# Side-chain swaps in a nanobody against a Thiothrix ketosteroid isomerase homolog

The nanobody covered a mixed surface on the ketosteroid isomerase homolog from Thiothrix, where helices, strands and loops presented aromatic and aliphatic side chains alongside several acidic ones. All structures and binding effects described here were predicted by computation, and none was measured.

Target sequence: MMNSIEQTLYETLHGWYEAIHLHDLQTAADMLTPDFRIVEHTEILDKAELLARLEDGMAYGTQTSELVDFNAQSQGDFAWATLRNCEVWTPNDAEPPMDLEFVETVIFQYLDGRWLIAHYHATNTNPLPPPDTEA

Starting nanobody: QVQLVESGGGLVQAGGSLRLSCAASGSIFSISFNGWYRQAPGKQRELVAAISPNGEIYYADSVKGRFTLSRDNAKNTVYLQMNSLKPEDTAVYYCNVFTFIHYWGQGTQVTVSS

The predicted pose of the binder on its target:
């Protein structure tokens, strides 16, 4: 059972994913802090860079997300959460849909009377490839 | 930053074969969807073949049975073996990696003459 702040943070993240998946990038942008950062593999992207990449990617398929095991804490104007994200990606002309699984850390900041997303990092948790692919 | 470098494109007669390669600057193929898209003049970029992190492989219906995708994680490279090529396969082929966002190579031209 989530408390009031935890529920608000869950709804913020879920709404962010929904905005992205519905191709509403203005809404998605408005849910990020001005100094937003995402860690994506070997890159750290700012808000404008992420939004450009999401706009480019919208042409290639659709996604849905299910956020589970959401756990959040807050202190003052900052909050942090961990969760699992079970995504289904459907490329435009492909079947069957493809499953992606992630564990995520999200940092939130309370600004101008609402919680916004300040930092995002996800790690893919799909099964590893065969052993000869170890680093 | 992720860099994808494609090679192996060129001109080939119908019925011929080509092998495309895509080398990545980091160990990302084991943690992402990756594969190949193509774009013919005046058409949208379309998925050709992809492999998931857990090794599941998809092919577009138009290439199934003729193209084979493979991945060598030790070399950080994915390959597309294209056999029985048709003029309709003429396109720029792009290596792609997808996790949360898409990463693209520069593209390599494949031209199949009749």

Each variant was made from the best design so far, the incumbent, and compared with it. Swapped residues belong to the binder and their contact partners to the target. Numbering is sequential along each chain, not by an antibody scheme.

1. N54→Y and Y58→T in CDR2 were combined with Y103→A in CDR3. N54 had touched target P127, Y58 had lain against A94, E95 and M98, and Y103 against E40 and H41. The tyrosines had also hydrogen-bonded to the backbones of D93 and E40, respectively. The variant ranked worse and could not be placed reliably on the target. Losing the rings may have mattered, but no swap was isolated.

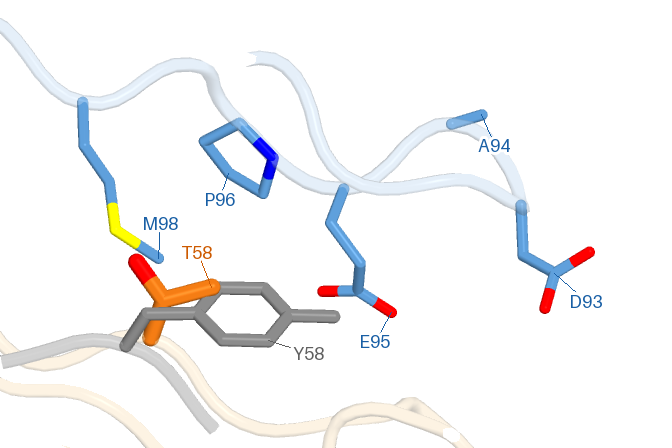
Y58→T beside target D93, A94, E95 and M98, with the old side chain gray, the new one orange and target residues blue. In every panel, a dashed line is a polar contact in that particular model; the discussion ignores those that don't recur across predictions.

2. E56→K reversed the charge of a CDR2 residue with no persistent target contact. The swap was predicted to be harmless, and the incumbent stayed. Lysine found no steady partner either, which may explain the indifference despite some shifted contacts elsewhere.

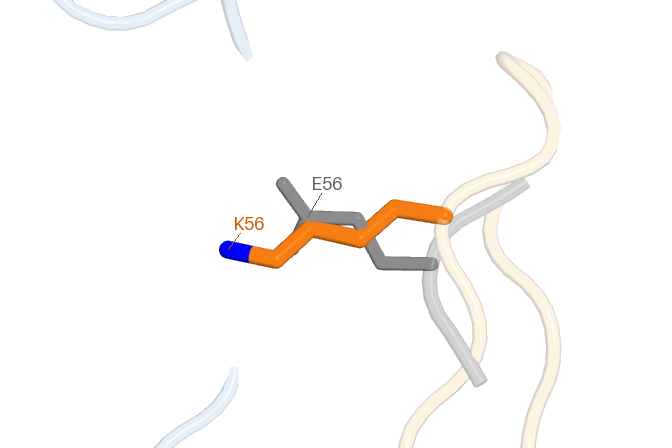
E56→K, with no target residue near enough to be drawn.

3. I101→Q put an amide in CDR3 where isoleucine had rested against target E40 and R53. This was a poorer predicted binder. Its binding geometry was uncertain, so a preference for nonpolar packing here was only an inference.

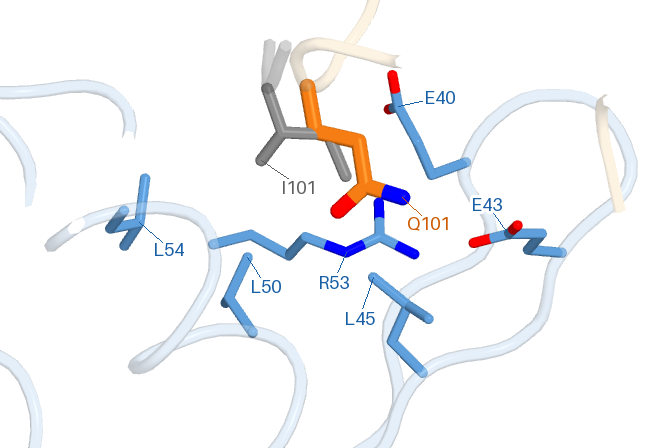
I101→Q, overlaid on the earlier design's pose, near target E40, L50, R53 and L54.

4. F100→Y added a hydroxyl to the CDR3 ring seated among target W16, Y17, I38, L50 and L54. The swap was predicted to be damaging. No dependable complex emerged, but burying a hydroxyl in this largely hydrophobic pocket could have been costly.

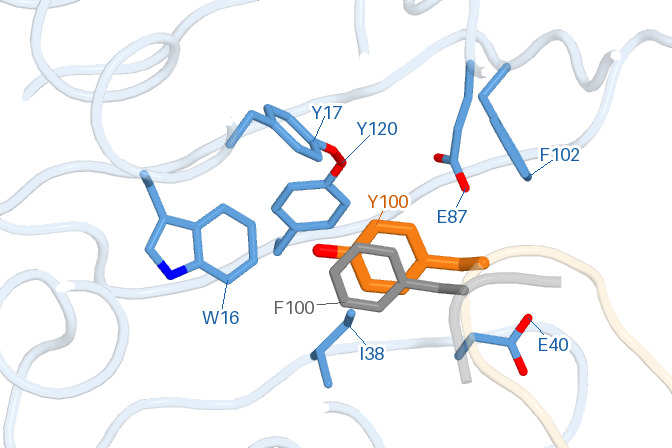
F100→Y among target W16, Y17, I38, F102 and Y120.

5. Y58→G removed the side chain that had hydrogen-bonded to the target's D93 backbone and covered A94, E95 and M98. The variant was expected to be a weaker binder, and its placement was unresolved. Glycine presumably gave up the ring's packing and loosened the backbone.

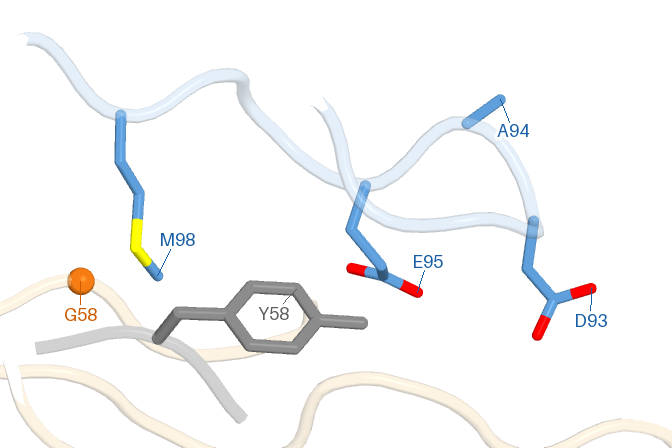
Y58→G beside target D93, A94, E95 and M98.

6. F98→K replaced a CDR3 ring that had leaned on target W89 and L100. The variant ranked far better and became the incumbent. Lysine kept contact with W89 and formed a salt bridge with target E87. Its hydrocarbon stem and charged tip probably suited an aromatic surface next to an acid, outweighing the hydrogen bonds lost by binder V2 and T99.

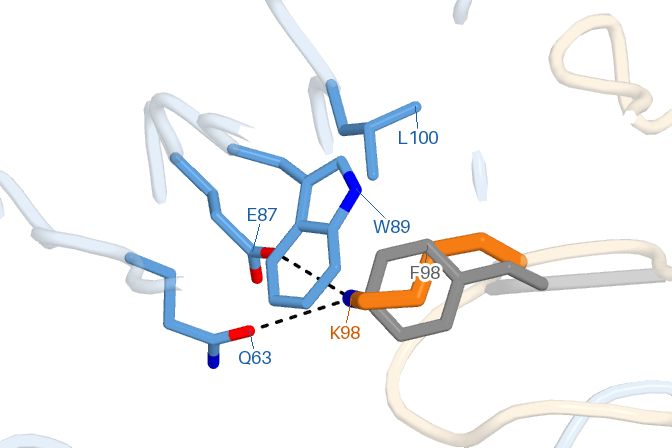
F98→K with target Q63, E87, W89 and L100.

7. N54→I altered a CDR2 residue that no longer held a steady contact in the incumbent. The swap was predicted to be harmful. Isoleucine reached target P127 and binder I31 gained a backbone hydrogen bond to N124, while binder Y58 lost its packing against M98. These mixed changes did not clearly explain the result.

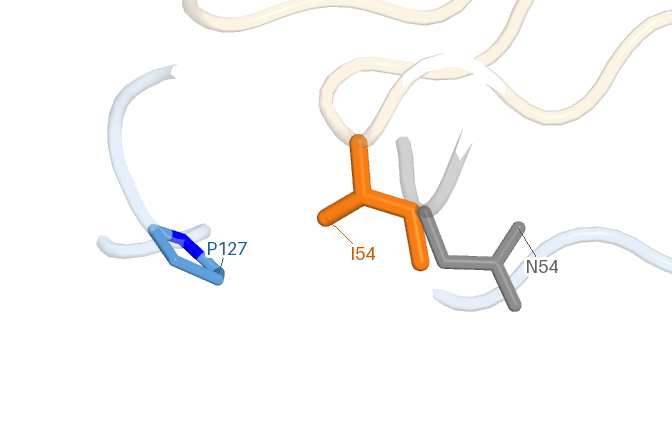
N54→I next to target P127.

8. K98→I exchanged the lysine that paired with target E87 and lay along W89 for a branched hydrocarbon. A far weaker binder was expected, and no trustworthy pose was found. Like the original phenylalanine, isoleucine could not form a salt bridge, suggesting that charge mattered more here than hydrophobic bulk.

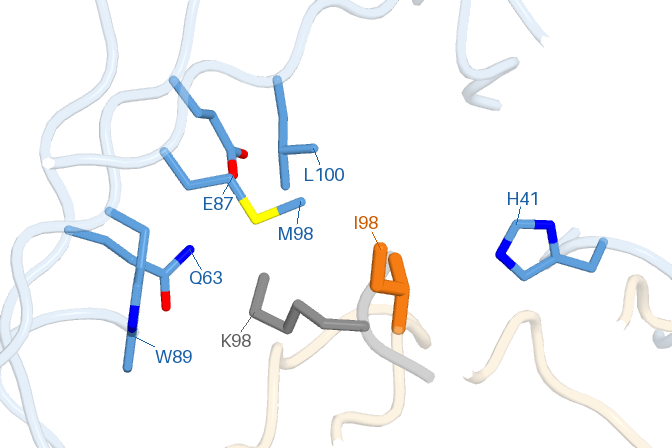
K98→I near target Q63, E87, W89 and L100.

9. F29→L and S30→R in CDR1 accompanied I101→V. F29 had lacked a stable partner, S30 had grazed target L128, and I101 had contacted E40 and R53. The combination ranked far worse and yielded no reliable complex. Altered CDR1 shape or shorter reach at position 101 could have contributed, but the effects were inseparable.

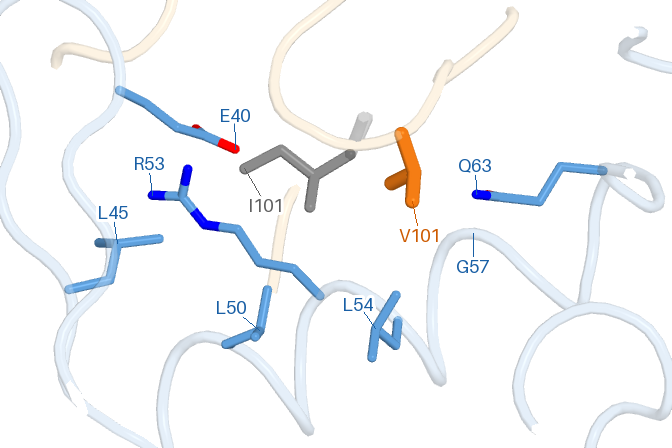
I101→V near target E40, L50, R53 and L54.

10. H102→W enlarged a CDR3 ring that had touched target G57 and W89. The result was a poorer predicted binder. Tryptophan kept those partners and added L54 and M58, while binder F100 lost contact with L54. The larger ring may have disturbed the neighboring packing.

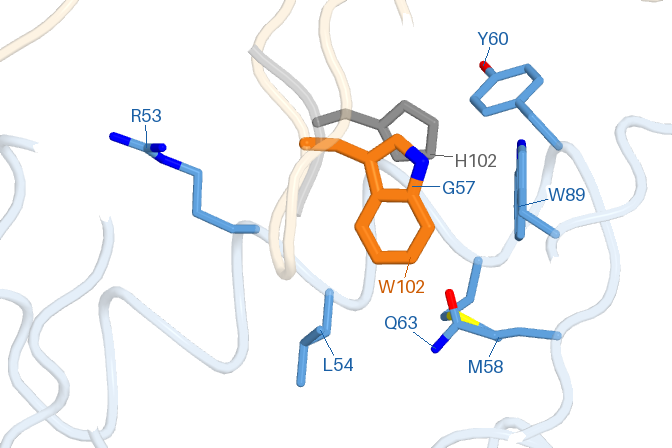
H102→W among target L54, G57, M58 and W89.

11. F33→I changed a CDR1 residue whose only partner in the incumbent was target M98. The swap was predicted to be highly advantageous and was carried forward with K98. Isoleucine contacted target W89 and L100 as well as M98, and binder I31 left H41 for N124, gaining a backbone hydrogen bond. The compact, branched side chain probably fitted this hydrophobic patch better and let the loop settle.

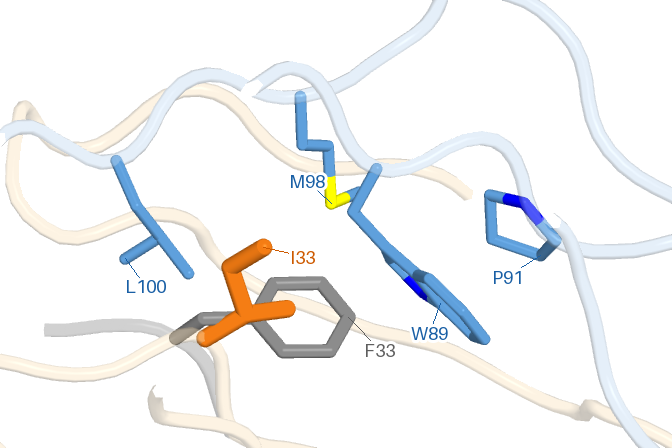
F33→I against target W89, P91, M98 and L100.

12. F100→G deleted the ring enclosed by target W16, Y17, I38, L50 and L54. The variant ranked worse. Glycine made a backbone hydrogen bond to target E40, apparently too little to compensate for vacating the pocket.

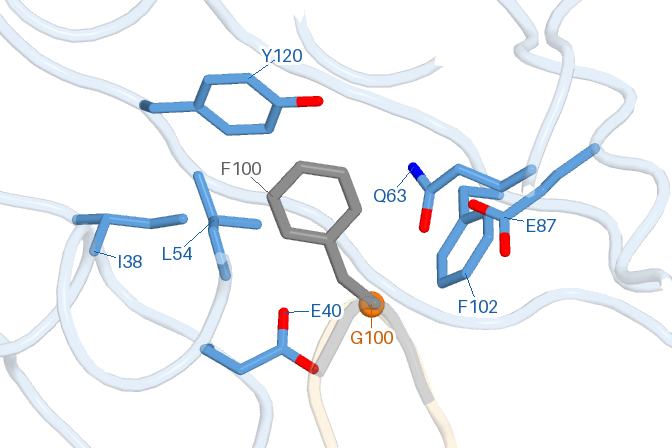
F100→G with target I38, E40, L54, F102 and Y120.

13. I101→L moved the branch point of the side chain lying against target E40 and R53. The swap was predicted to be tolerated, without displacing the incumbent. Leucine additionally reached target L50 and L54, but binder S30, P53 and S70 lost contacts. Either aliphatic isomer seemed adequate here, unlike glutamine.

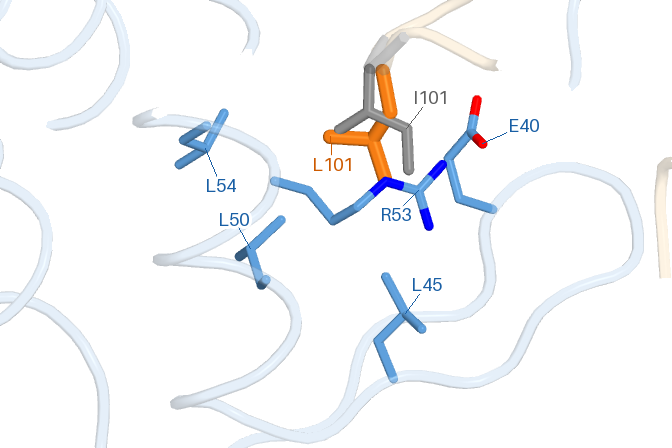
I101→L beside target E40, L50, R53 and L54.

14. S30→G, I33→H and H102→F were made together. S30 had touched target P129, and I33 had contacted W89, M98 and L100. H102 had met G57 and W89, with a backbone hydrogen bond to R53. The set was predicted to be damaging. Histidine kept isoleucine's partners and hydrogen-bonded to the target backbone at M98 and D99, while glycine only brushed P129. Phenylalanine added L54 and M58 but lost the R53 bond, and binder F100, I101 and Y103 also shed contacts. CDR3 may have been unseated, though no single swap could be blamed.

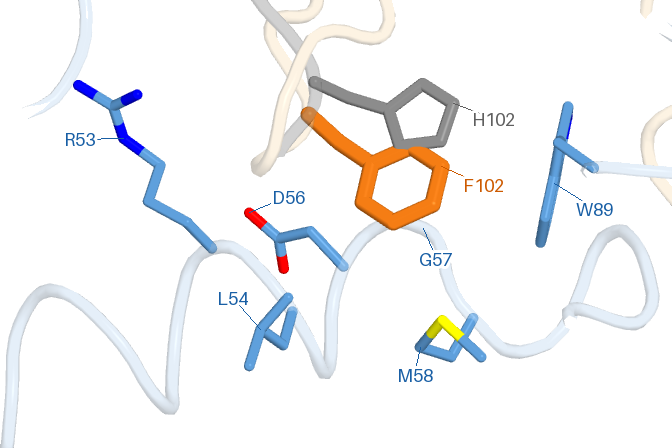
H102→F among target R53, L54, G57, M58 and W89.

15. I31→N, E56→K and T99→S spanned all three CDRs. I31 had met target N124 through packing and a backbone hydrogen bond, E56 had lacked a steady partner, and T99 had hydrogen-bonded to E40. Expected to be a stronger binder, this variant became the incumbent. N31 extended its contacts to target T125 and N126, K56 hydrogen-bonded to the P97 backbone, and S99 to E40, H41 and N124. Binder S32 also bonded to N124. The richer polar network plausibly helped, but the credit belonged to the set, and E56→K alone had earlier been neutral.

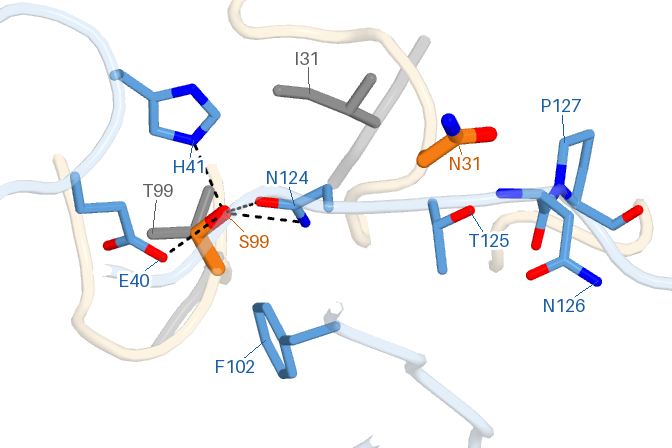
T99→S and I31→N with target E40, H41, N124, T125 and N126.

16. I33→A, F100→W and H102→V redistributed bulk. I33 had covered target W89, M98 and L100, F100 had sat among W16, Y17, I38, F102 and Y120, and H102 had contacted R53, G57 and W89. The variant ranked worse. Tryptophan gained contacts, including hydrogen bonds to target Y17 and E104, but alanine scarcely reached M98 and L100, and neither alanine nor valine touched W89. Those losses may have dominated, leaving tryptophan's own effect unknown.

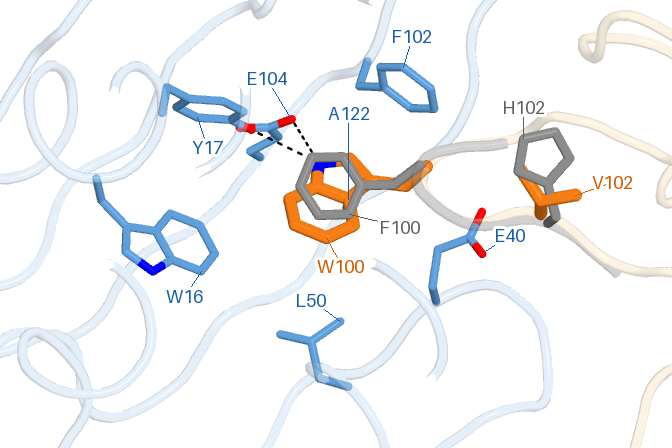
F100→W and H102→V with target W16, Y17, E40, F102 and E104.

17. H102→F was tried alone, replacing the histidine that touched target G57 and W89 and made a backbone hydrogen bond to R53. The variant ranked about the same and was not carried forward. Phenylalanine preserved those interactions and added target Y60, suggesting that a single ring of either kind sufficed.

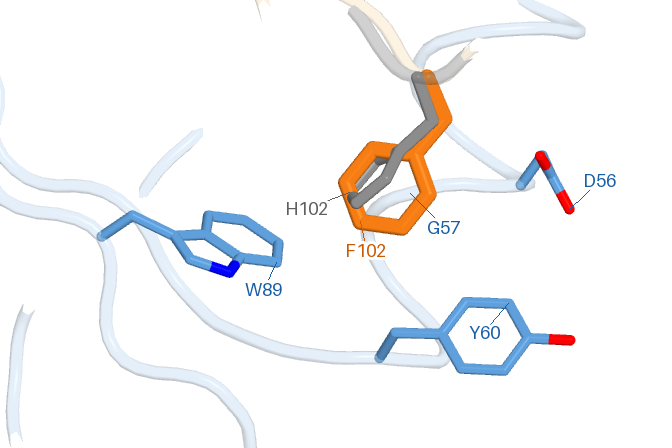
H102→F beside target D56, G57, Y60 and W89.

18. K98→M, F100→R and I101→N moved the positive charge along CDR3. K98 had engaged target Q63, E87 and W89, F100 had filled the aromatic pocket, and I101 had touched R53. This was a far poorer predicted binder. Arginine formed salt bridges with target E87 and E104, and asparagine hydrogen-bonded to E40. Methionine lay against W89 and L100 without lysine's polar bonds, and packing against W16, I38 and Y120 disappeared. The new polar interactions apparently could not offset the combined losses.

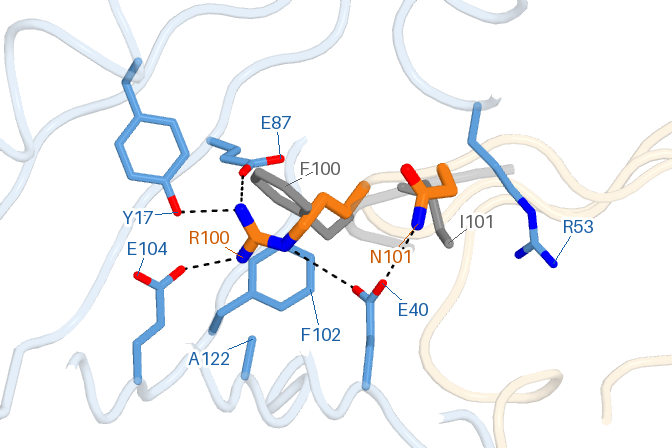
F100→R and I101→N with target Y17, E40, R53, E87 and E104.

The best design overall was variant 15, carrying I31→N, F33→I, E56→K, F98→K and T99→S. It ranked far better than the start, and its interface was predicted with confidence.

Final nanobody: QVQLVESGGGLVQAGGSLRLSCAASGSIFSNSINGWYRQAPGKQRELVAAISPNGKIYYADSVKGRFTLSRDNAKNTVYLQMNSLKPEDTAVYYCNVKSFIHYWGQGTQVTVSS

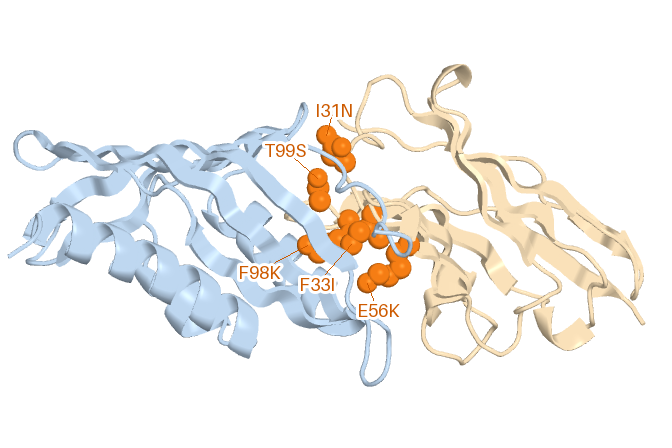
The final complex, with the target pale blue, the binder pale orange and side chains that differ from the start as orange spheres.

For this target, the predictions favored an interface centered on CDR3 and supported by CDR1. The clearest gains came from lysine at binder position 98, pairing with target E87 beside W89, and isoleucine at 33, fitting against W89, M98 and L100. They also favored phenylalanine at 100 in the pocket around target W16 and Y17, isoleucine or leucine at 101, histidine or phenylalanine at 102, and tyrosine at 58 against target E95 and M98. Binder N31, K56 and S99 were favored as a group, hydrogen-bonding to target E40, H41, P97 and N124.

The swaps to avoid, as predicted singly, were isoleucine at 54 or 98, glycine at 58 or 100, tyrosine at 100, glutamine at 101 and tryptophan at 102. Extra contacts alone did not ensure a better predicted binder, and matching each side chain's size and charge to its site appeared to matter more.